The surface this nanobody covers on its target, a bacterial HEAT repeat domain-containing protein, is made of helices and neighbouring loops, with acidic, basic and hydrophobic side chains close together. All structures and outcomes here are computed, and none has been checked by experiment.

Target sequence: MKFKNAFAPTEDELREWAKDPDAEYPDEMSQDWDLILADFDMAPTLITLACEESPNRKFFISCLYILAGDCVRVGVRKAAIEKVENLFKLVPKDAPKDLQLWIKRSQILFEQPSSYEYQGWGYGDLAYNSDT

Starting nanobody: EVQLVESGGGLVQAGESLRLSCAASGSIEGYGEIGWYRQPPGKQREGVAAIFIGMTPRYAESVKGRFAISKANAKNTVYLQMNSLRPEDTAVYYCKVKIAGESYWGQGTQVTVSS

A model of the two together, with the target as the first chain:
Amino acid sequence: MKFKNAFAPTEDELREWAKDPDAEYPDEMSQDWDLILADFDMAPTLITLACEESPNRKFFISCLYILAGDCVRVGVRKAAIEKVENLFKLVPKDAPKDLQLWIKRSQILFEQPSSYEYQGWGYGDLAYNSDT
Amino acid sequence: EVQLVESGGGLVQAGESLRLSCAASGSIEGYGEIGWYRQPPGKQREGVAAIFIGMTPRYAESVKGRFAISKANAKNTVYLQMNSLRPEDTAVYYCKVKIAGESYWGQGTQVTVSS
Repeated sequence: MKFKNAFAPTEDELREWAKDPDAEYPDEMSQDWDLILADFDMAPTLITLACEESPNRKFFISCLYILAGDCVRVGVRKAAIEKVENLFKLVPKDAPKDLQLWIKRSQILFEQPSSYEYQGWGYGDLAYNSDT
Repeated sequence: EVQLVESGGGLVQAGESLRLSCAASGSIEGYGEIGWYRQPPGKQREGVAAIFIGMTPRYAESVKGRFAISKANAKNTVYLQMNSLRPEDTAVYYCKVKIAGESYWGQGTQVTVSS
């Protein structure tokens, strides 16, 4: 599919993309699309789509890992941490287990910022390694 | 909070070059995204170039090979070198930085490329 603006996709465009198991990142984004979408303006949409069943839903969780990790990557940013903690309130009690794990891991990270590691948080790879 | 002020825009003819500058009110070291966006007349804002921390610079396909983003951390300044300008590059150009999910934008500078 083609996005009207891949730097600012709509929720409906992302939902359509998420349902296509053969979907590729937009040509202009390559491997950096998760970094662009890891934004507080996008975060409610990311949570909504992470709760919906789709082949590509873990991509939205990877964006959420990047968002939370960035709160401690360059010093501890307490105001940003509070914003992420407010996002936890948007996650339904019956949300998918990997999204619930994102909350638990983020809380541990905020208590122990030295546990930050770039591959899991900076690339968001923890979203793909959520089997316990 | 950081404030960003763009400069260096203007009216040029196709094939000419411009260099945009973006002065930040504080350090831009450690920002996860530092970039340039543009809004063409009557269109939505679109990404032009970005530096993501730990990554090589990224460019929109329409500007690859013609534009170059750079930064000078000691001067808290971001640059966009725009070569071989085309009329379709006409837009308001915005500097952006992002950290911890928060985006900070400049006011924009107008670039007009005449044929």

Numbering runs sequentially along each chain, without an antibody scheme. Each step is compared with the parent, the best design so far.

## Step 1: positions 31, 98 and 102

With aspartate in place of Tyr31, tyrosine in place of Lys98 and glycine in place of Glu102, predicted binding is sharply reduced. In the parent, Tyr31 only grazes target Arg73, but Lys98 and Glu102 form salt bridges with target Asp39 and Lys83. The variant has no reliable docked structure, and no single substitution can be blamed.

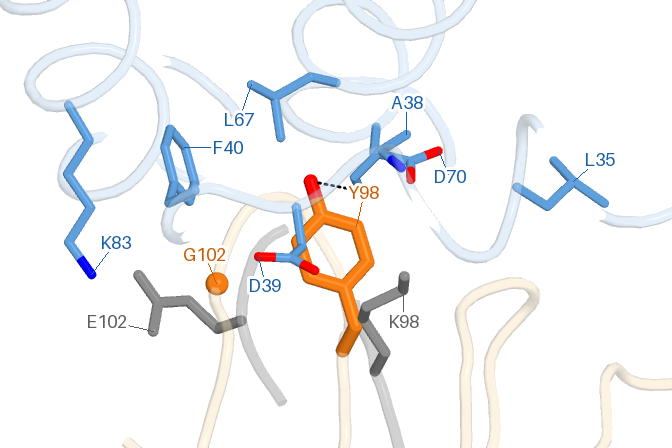
Tyrosine in place of Lys98 and glycine in place of Glu102 near target Asp39, Phe40 and Lys83, with old side chains gray, new ones orange and target residues blue. In every panel, a dashed line is a polar contact in that particular model; the text counts only contacts that most of the models share.

## Step 2: position 98

Glutamate in place of Lys98 greatly reduces predicted binding. Besides pairing with target Asp39, this CDR3 lysine hydrogen-bonds to the target backbone at Leu35, Ile36 and Ala38. Glutamate cannot donate those bonds and probably repels the aspartate; the complex can no longer be modelled with confidence.

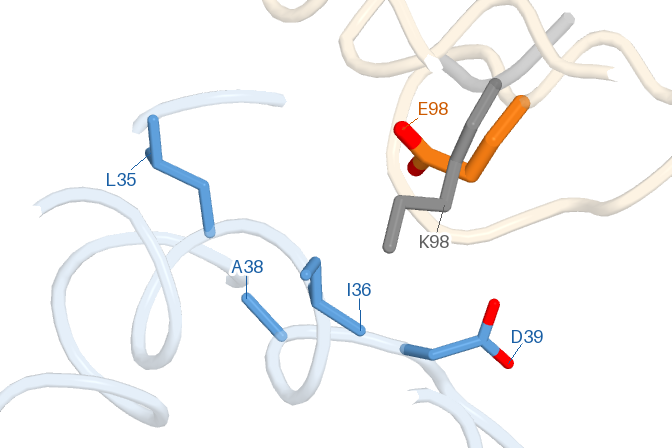
Glutamate in place of Lys98, with target Leu35, Ile36, Ala38 and Asp39.

## Step 3: position 33

Methionine in place of Glu33 leaves predicted binding essentially unchanged. The CDR1 glutamate only brushes target Ile36, and methionine finds no consistent partner. Backbone hydrogen bonds to target Arg73 and Tyr118 disappear without evident cost.

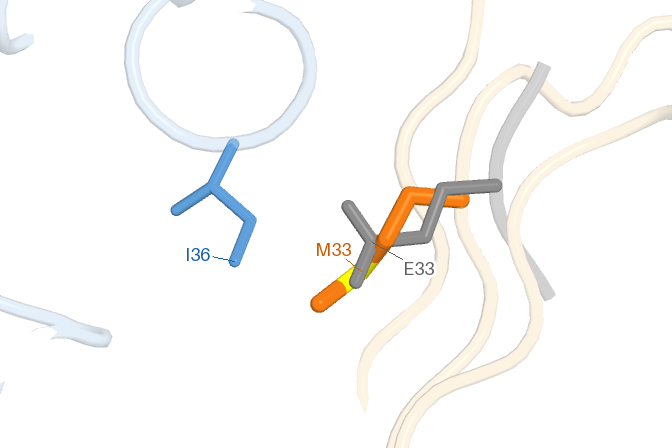
Methionine in place of Glu33, with target Ile36.

## Step 4: positions 101 and 102

Threonine in place of Gly101 and tyrosine in place of Glu102 leave predicted binding much reduced, with no dependable binding geometry. In the parent, Gly101 shares a backbone hydrogen bond with target Phe40, while Glu102 meets that residue and target Lys83. Either larger side chain might crowd this stretch of CDR3.

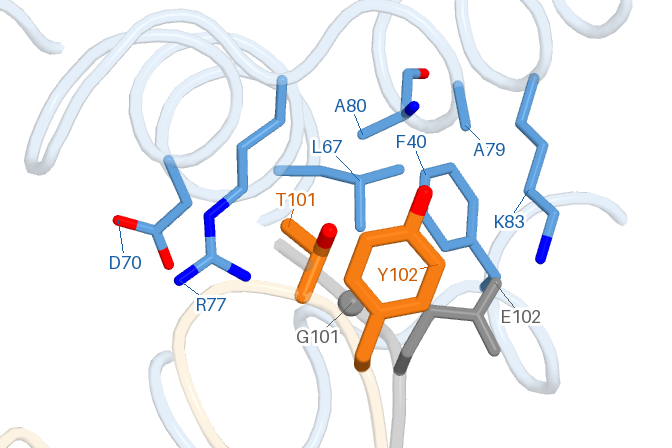
Threonine in place of Gly101 and tyrosine in place of Glu102, near target Phe40, Ala80 and Lys83.

## Step 5: position 32

With leucine in place of Gly32, predicted binding is improved. Glycine scarcely reaches target Arg73, whereas leucine rests against target Leu35 and Asp70. The added hydrophobic packing from CDR1 apparently outweighs lost backbone hydrogen bonds to target Asn5 and Tyr118. This design becomes the parent.

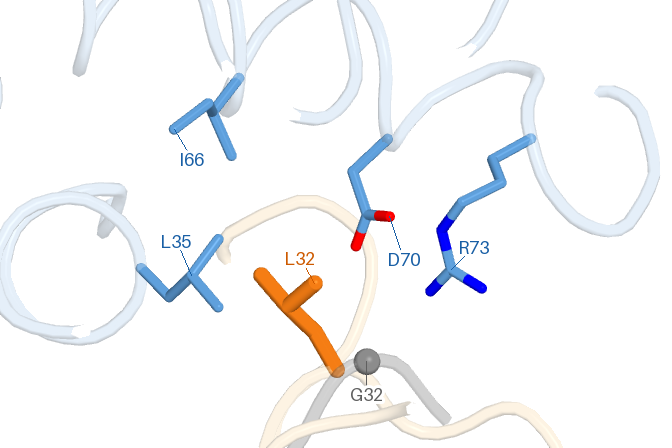
Leucine in place of Gly32, with target Leu35, Ile66, Asp70 and Arg73.

## Step 6: positions 52, 55 and 98

Isoleucine in place of Phe52, glycine in place of Met55 and isoleucine in place of Lys98 together reduce predicted binding. In CDR2, Ile52 keeps the phenylalanine's contacts with target Asp32, Leu35 and Ile36, but Gly55 gives up most of the methionine's contact with that aspartate. Ile98 touches target Asp39 without the lysine's polar bonds, and binder Ser103 loses its hydrogen bond there. The cost cannot be divided among these changes.

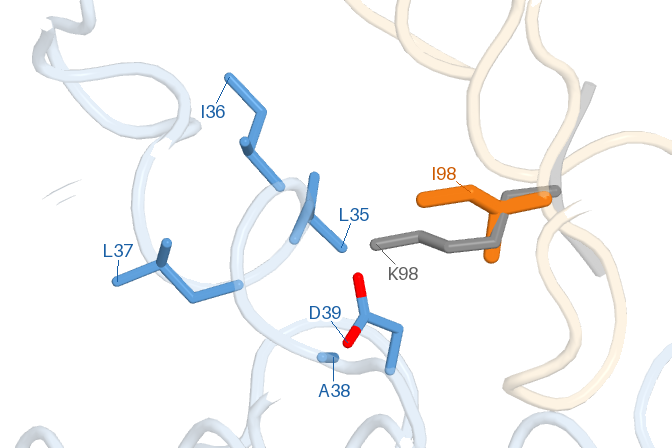
Isoleucine in place of Lys98, beside target Leu35 through Asp39.

## Step 7: positions 52 and 99

Pairing isoleucine in place of Phe52 with leucine in place of Ile99 improves predicted binding. Ile52 stays against target Leu35 and Ile36, though it slips from target Asp32. Leu99 retains contact with target Arg77 and also reaches target Val74, perhaps because it branches farther from the backbone. Either substitution could be responsible, and both carry forward.

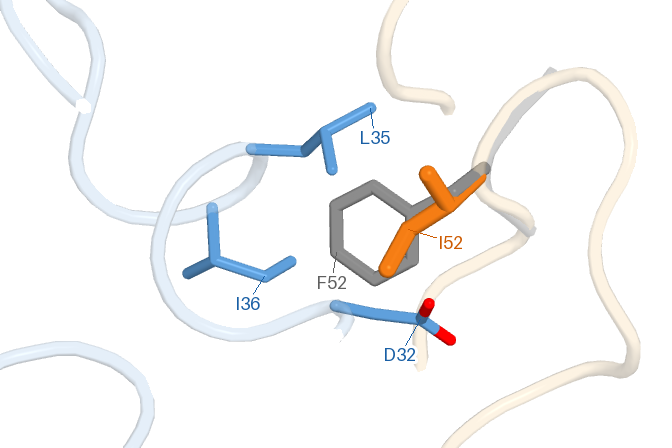
Isoleucine in place of Phe52, with target Asp32, Leu35 and Ile36.

## Step 8: positions 33 and 99

With isoleucine in place of Glu33 and valine in place of Leu99, predicted binding is heavily reduced. Ile33 makes firmer contact with target Ile36, but the shorter Val99 loses target Val74 and only skims target Arg77. Binder Met55 also leaves target Tyr123. Lost reach at 99 is a plausible cause, though untested alone.

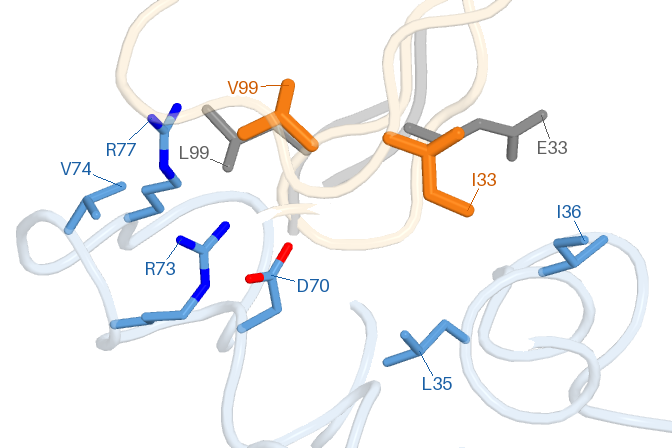
Isoleucine in place of Glu33 and valine in place of Leu99, near target Ile36, Val74 and Arg77.

## Step 9: positions 59 and 101

Leucine in place of Tyr59, combined with valine in place of Gly101, reduces predicted binding. Tyr59 lies lightly against target Phe7 and Glu28; leucine keeps only the latter. Val101 meets target Phe40, Ala80 and Lys83, but the backbone bond to Phe40 passes to binder Ala100. Binder Leu32, Tyr37 and Met55 each lose packing, suggesting that the nanobody shifts to accommodate the changes.

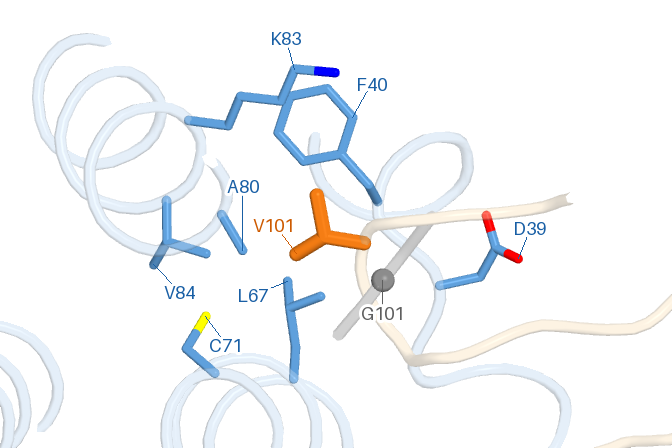
Valine in place of Gly101, near target Phe40, Ala80 and Lys83.

## Step 10: position 59

When tryptophan stands in place of Tyr59, predicted binding is reduced. The larger ring still brushes target Glu28 but loses the faint contact with target Phe7. So small a difference does not explain the result.

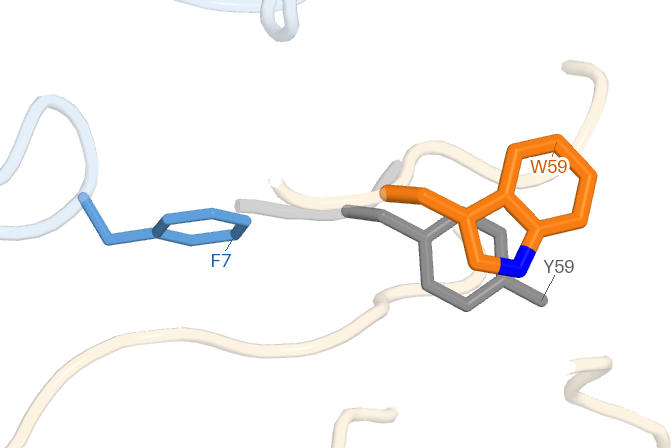
Tryptophan in place of Tyr59, with target Phe7.

## Step 11: position 101

Isoleucine in place of Gly101 leaves predicted binding markedly reduced. It presses against target Phe40 and Leu67 but loses the backbone bond to Phe40. Despite new polar contacts elsewhere, binder Leu32, Met55 and Leu99 all lose packing. As with threonine and valine, a branched side chain may keep CDR3 from seating as it does with glycine.

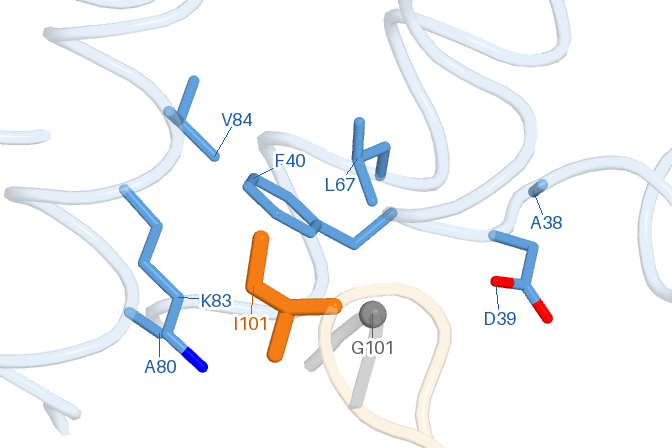
Isoleucine in place of Gly101, near target Phe40, Leu67 and Lys83.

## Step 12: positions 33, 98 and 103

With valine in place of Glu33, leucine in place of Lys98 and asparagine in place of Ser103, predicted binding is improved. Val33 settles against target Ile36. Leu98 gives up the lysine's hydrogen bonds to the target backbone and lies against target Asp39. Asn103 touches and hydrogen-bonds to that aspartate, which the parent's serine does not steadily reach.

The lysine is therefore dispensable in this combination, possibly because asparagine supplies a polar partner for the target's carboxylate. All three substitutions enter the parent, with the credit shared.

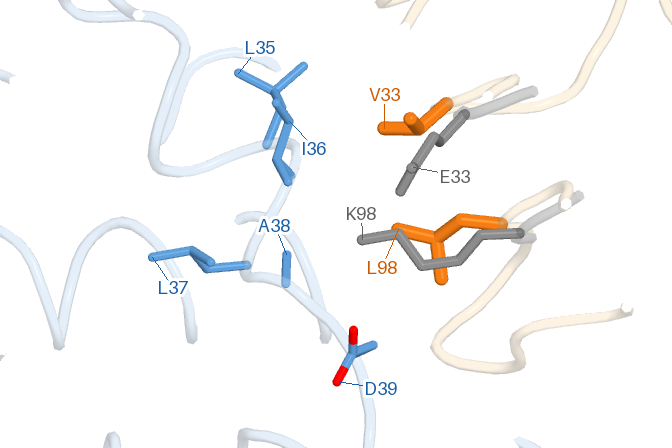
Leucine in place of Lys98 and valine in place of Glu33, beside target Leu35 through Asp39.

## Step 13: position 58

Lysine in place of Arg58 leaves predicted binding about the same. Both CDR2 side chains touch target Met29, hydrogen-bond to target Ser30 and form a salt bridge with target Asp32. Either long, positive side chain seems to serve, and the parent keeps arginine.

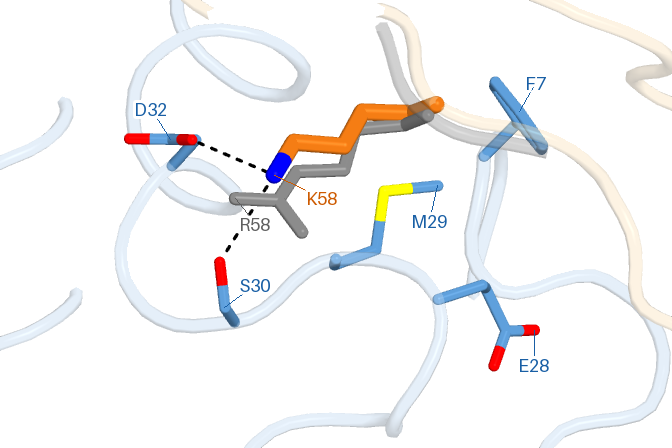
Lysine in place of Arg58, near target Met29, Ser30 and Asp32.

## Step 14: positions 56 and 58

With asparagine in place of Thr56 and lysine in place of Arg58, predicted binding is effectively unchanged. Asn56 drops the threonine's marginal contact with target Asp32. Lys58 preserves the arginine's interactions and adds a hydrogen bond to the backbone of target Met29, to no clear benefit.

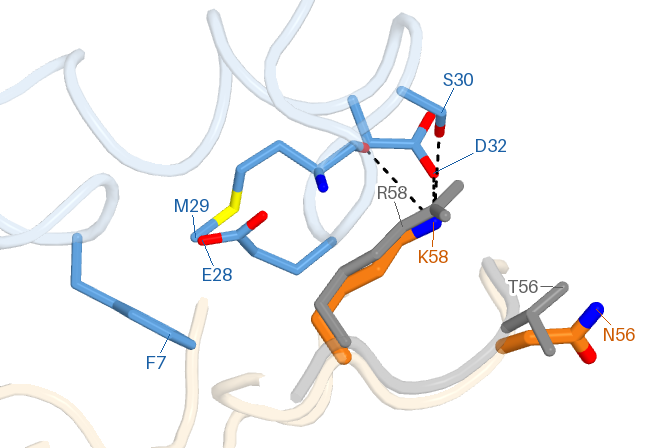
Asparagine in place of Thr56 and lysine in place of Arg58, near target Met29, Ser30 and Asp32.

## Step 15: position 58

Tyrosine in place of Arg58 reduces predicted binding steeply. It lies against target Glu28 and Met29 and hydrogen-bonds to target Ser30 and Asp32, but cannot form the salt bridge. Binder Ile52, which touches target Asp32 in this parent, also loses that contact. Since lysine is tolerated, the missing positive charge is a likely cause, although ring bulk may contribute.

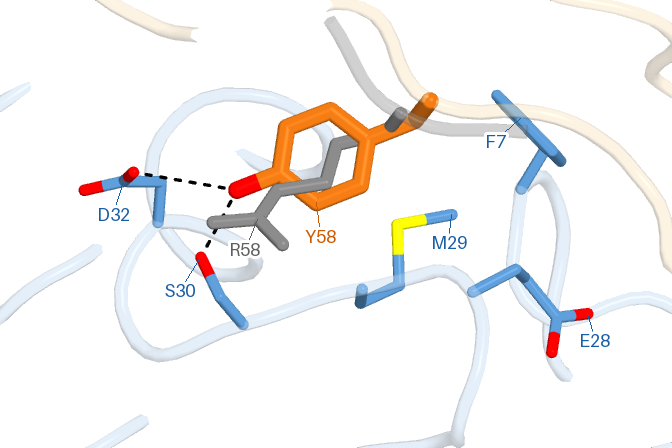
Tyrosine in place of Arg58, with target Glu28, Met29, Ser30 and Asp32.

## Step 16: positions 32, 53 and 59

Tyrosine in place of Leu32, tyrosine in place of Ile53 and asparagine in place of Tyr59 leave predicted binding severely reduced. Tyr32 keeps the leucine's partners and adds target Ile66 and Arg73, while positions 53 and 59 stay peripheral. Binder Ala100 leaves target Arg77, but the contacts offer no clear explanation for a drop this large.

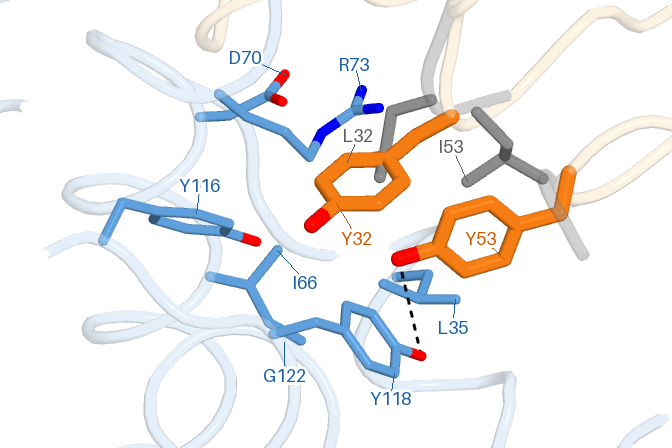
Tyrosines in place of Leu32 and Ile53, near target Leu35, Ile66, Asp70, Arg73 and Tyr118.

## Step 17: position 30

Serine in place of Gly30 makes little difference to predicted binding. The CDR1 backbone bond to target Arg73 survives. Serine adds contact with target Val74, perhaps offset by binder Ala100 leaving target Arg77, and the parent stands.

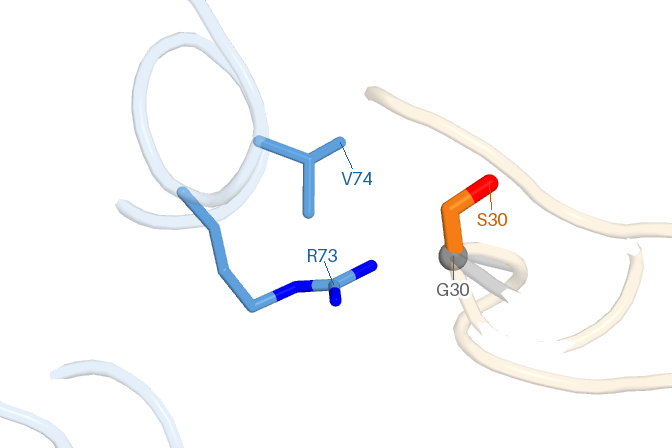
Serine in place of Gly30, with target Arg73 and Val74.

## Step 18: positions 30, 56 and 102

With serine in place of Gly30, asparagine in place of Thr56 and valine in place of Glu102, predicted binding is roughly unchanged. Ser30 and Asn56 behave as before. Val102 keeps contact with target Phe40 but loses the salt bridge to target Lys83, which thus appears optional here. None is carried forward.

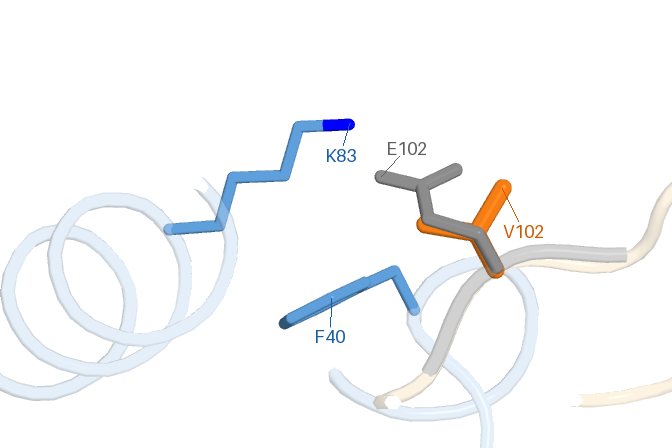
Valine in place of Glu102, with target Phe40 and Lys83.

## The resulting design

The best design comes from step 12 and carries Leu32, Val33, Ile52, Leu98, Leu99 and Asn103. Its interface is modelled with confidence, and predicted binding is greatly improved over the start.

Final nanobody: EVQLVESGGGLVQAGESLRLSCAASGSIEGYLVIGWYRQPPGKQREGVAAIIIGMTPRYAESVKGRFAISKANAKNTVYLQMNSLRPEDTAVYYCKVLLAGENYWGQGTQVTVSS

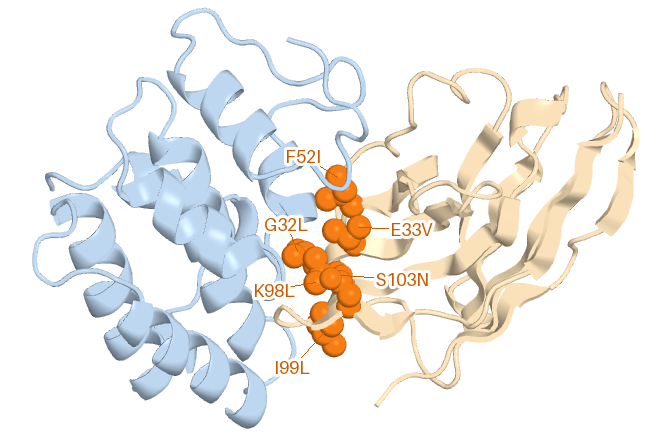
The final complex, with the target pale blue, the binder pale orange and side chains that differ from the start as orange spheres.

## What this target wants

The predictions favor aliphatic side chains against target Leu35 and Ile36: leucine at binder position 32, the only gain isolated to one substitution, with Val33 and Ile52 alongside. They favor arginine or lysine at binder 58, facing target Asp32. In CDR3, they favor Leu98 with Asn103 at target Asp39, Leu99 against target Arg77, and glycine at 101 for the backbone bond to target Phe40. Binder Met55 and Tyr59 are worth keeping, while positions 30, 56 and 102 tolerate the modest changes of the last step.

The predictions argue against glutamate at binder 98, tyrosine at 58, tryptophan at 59, branched side chains at 101 and, less certainly, valine at 99. Extra contacts from a larger side chain are no guarantee of better predicted binding, particularly when packing elsewhere is lost.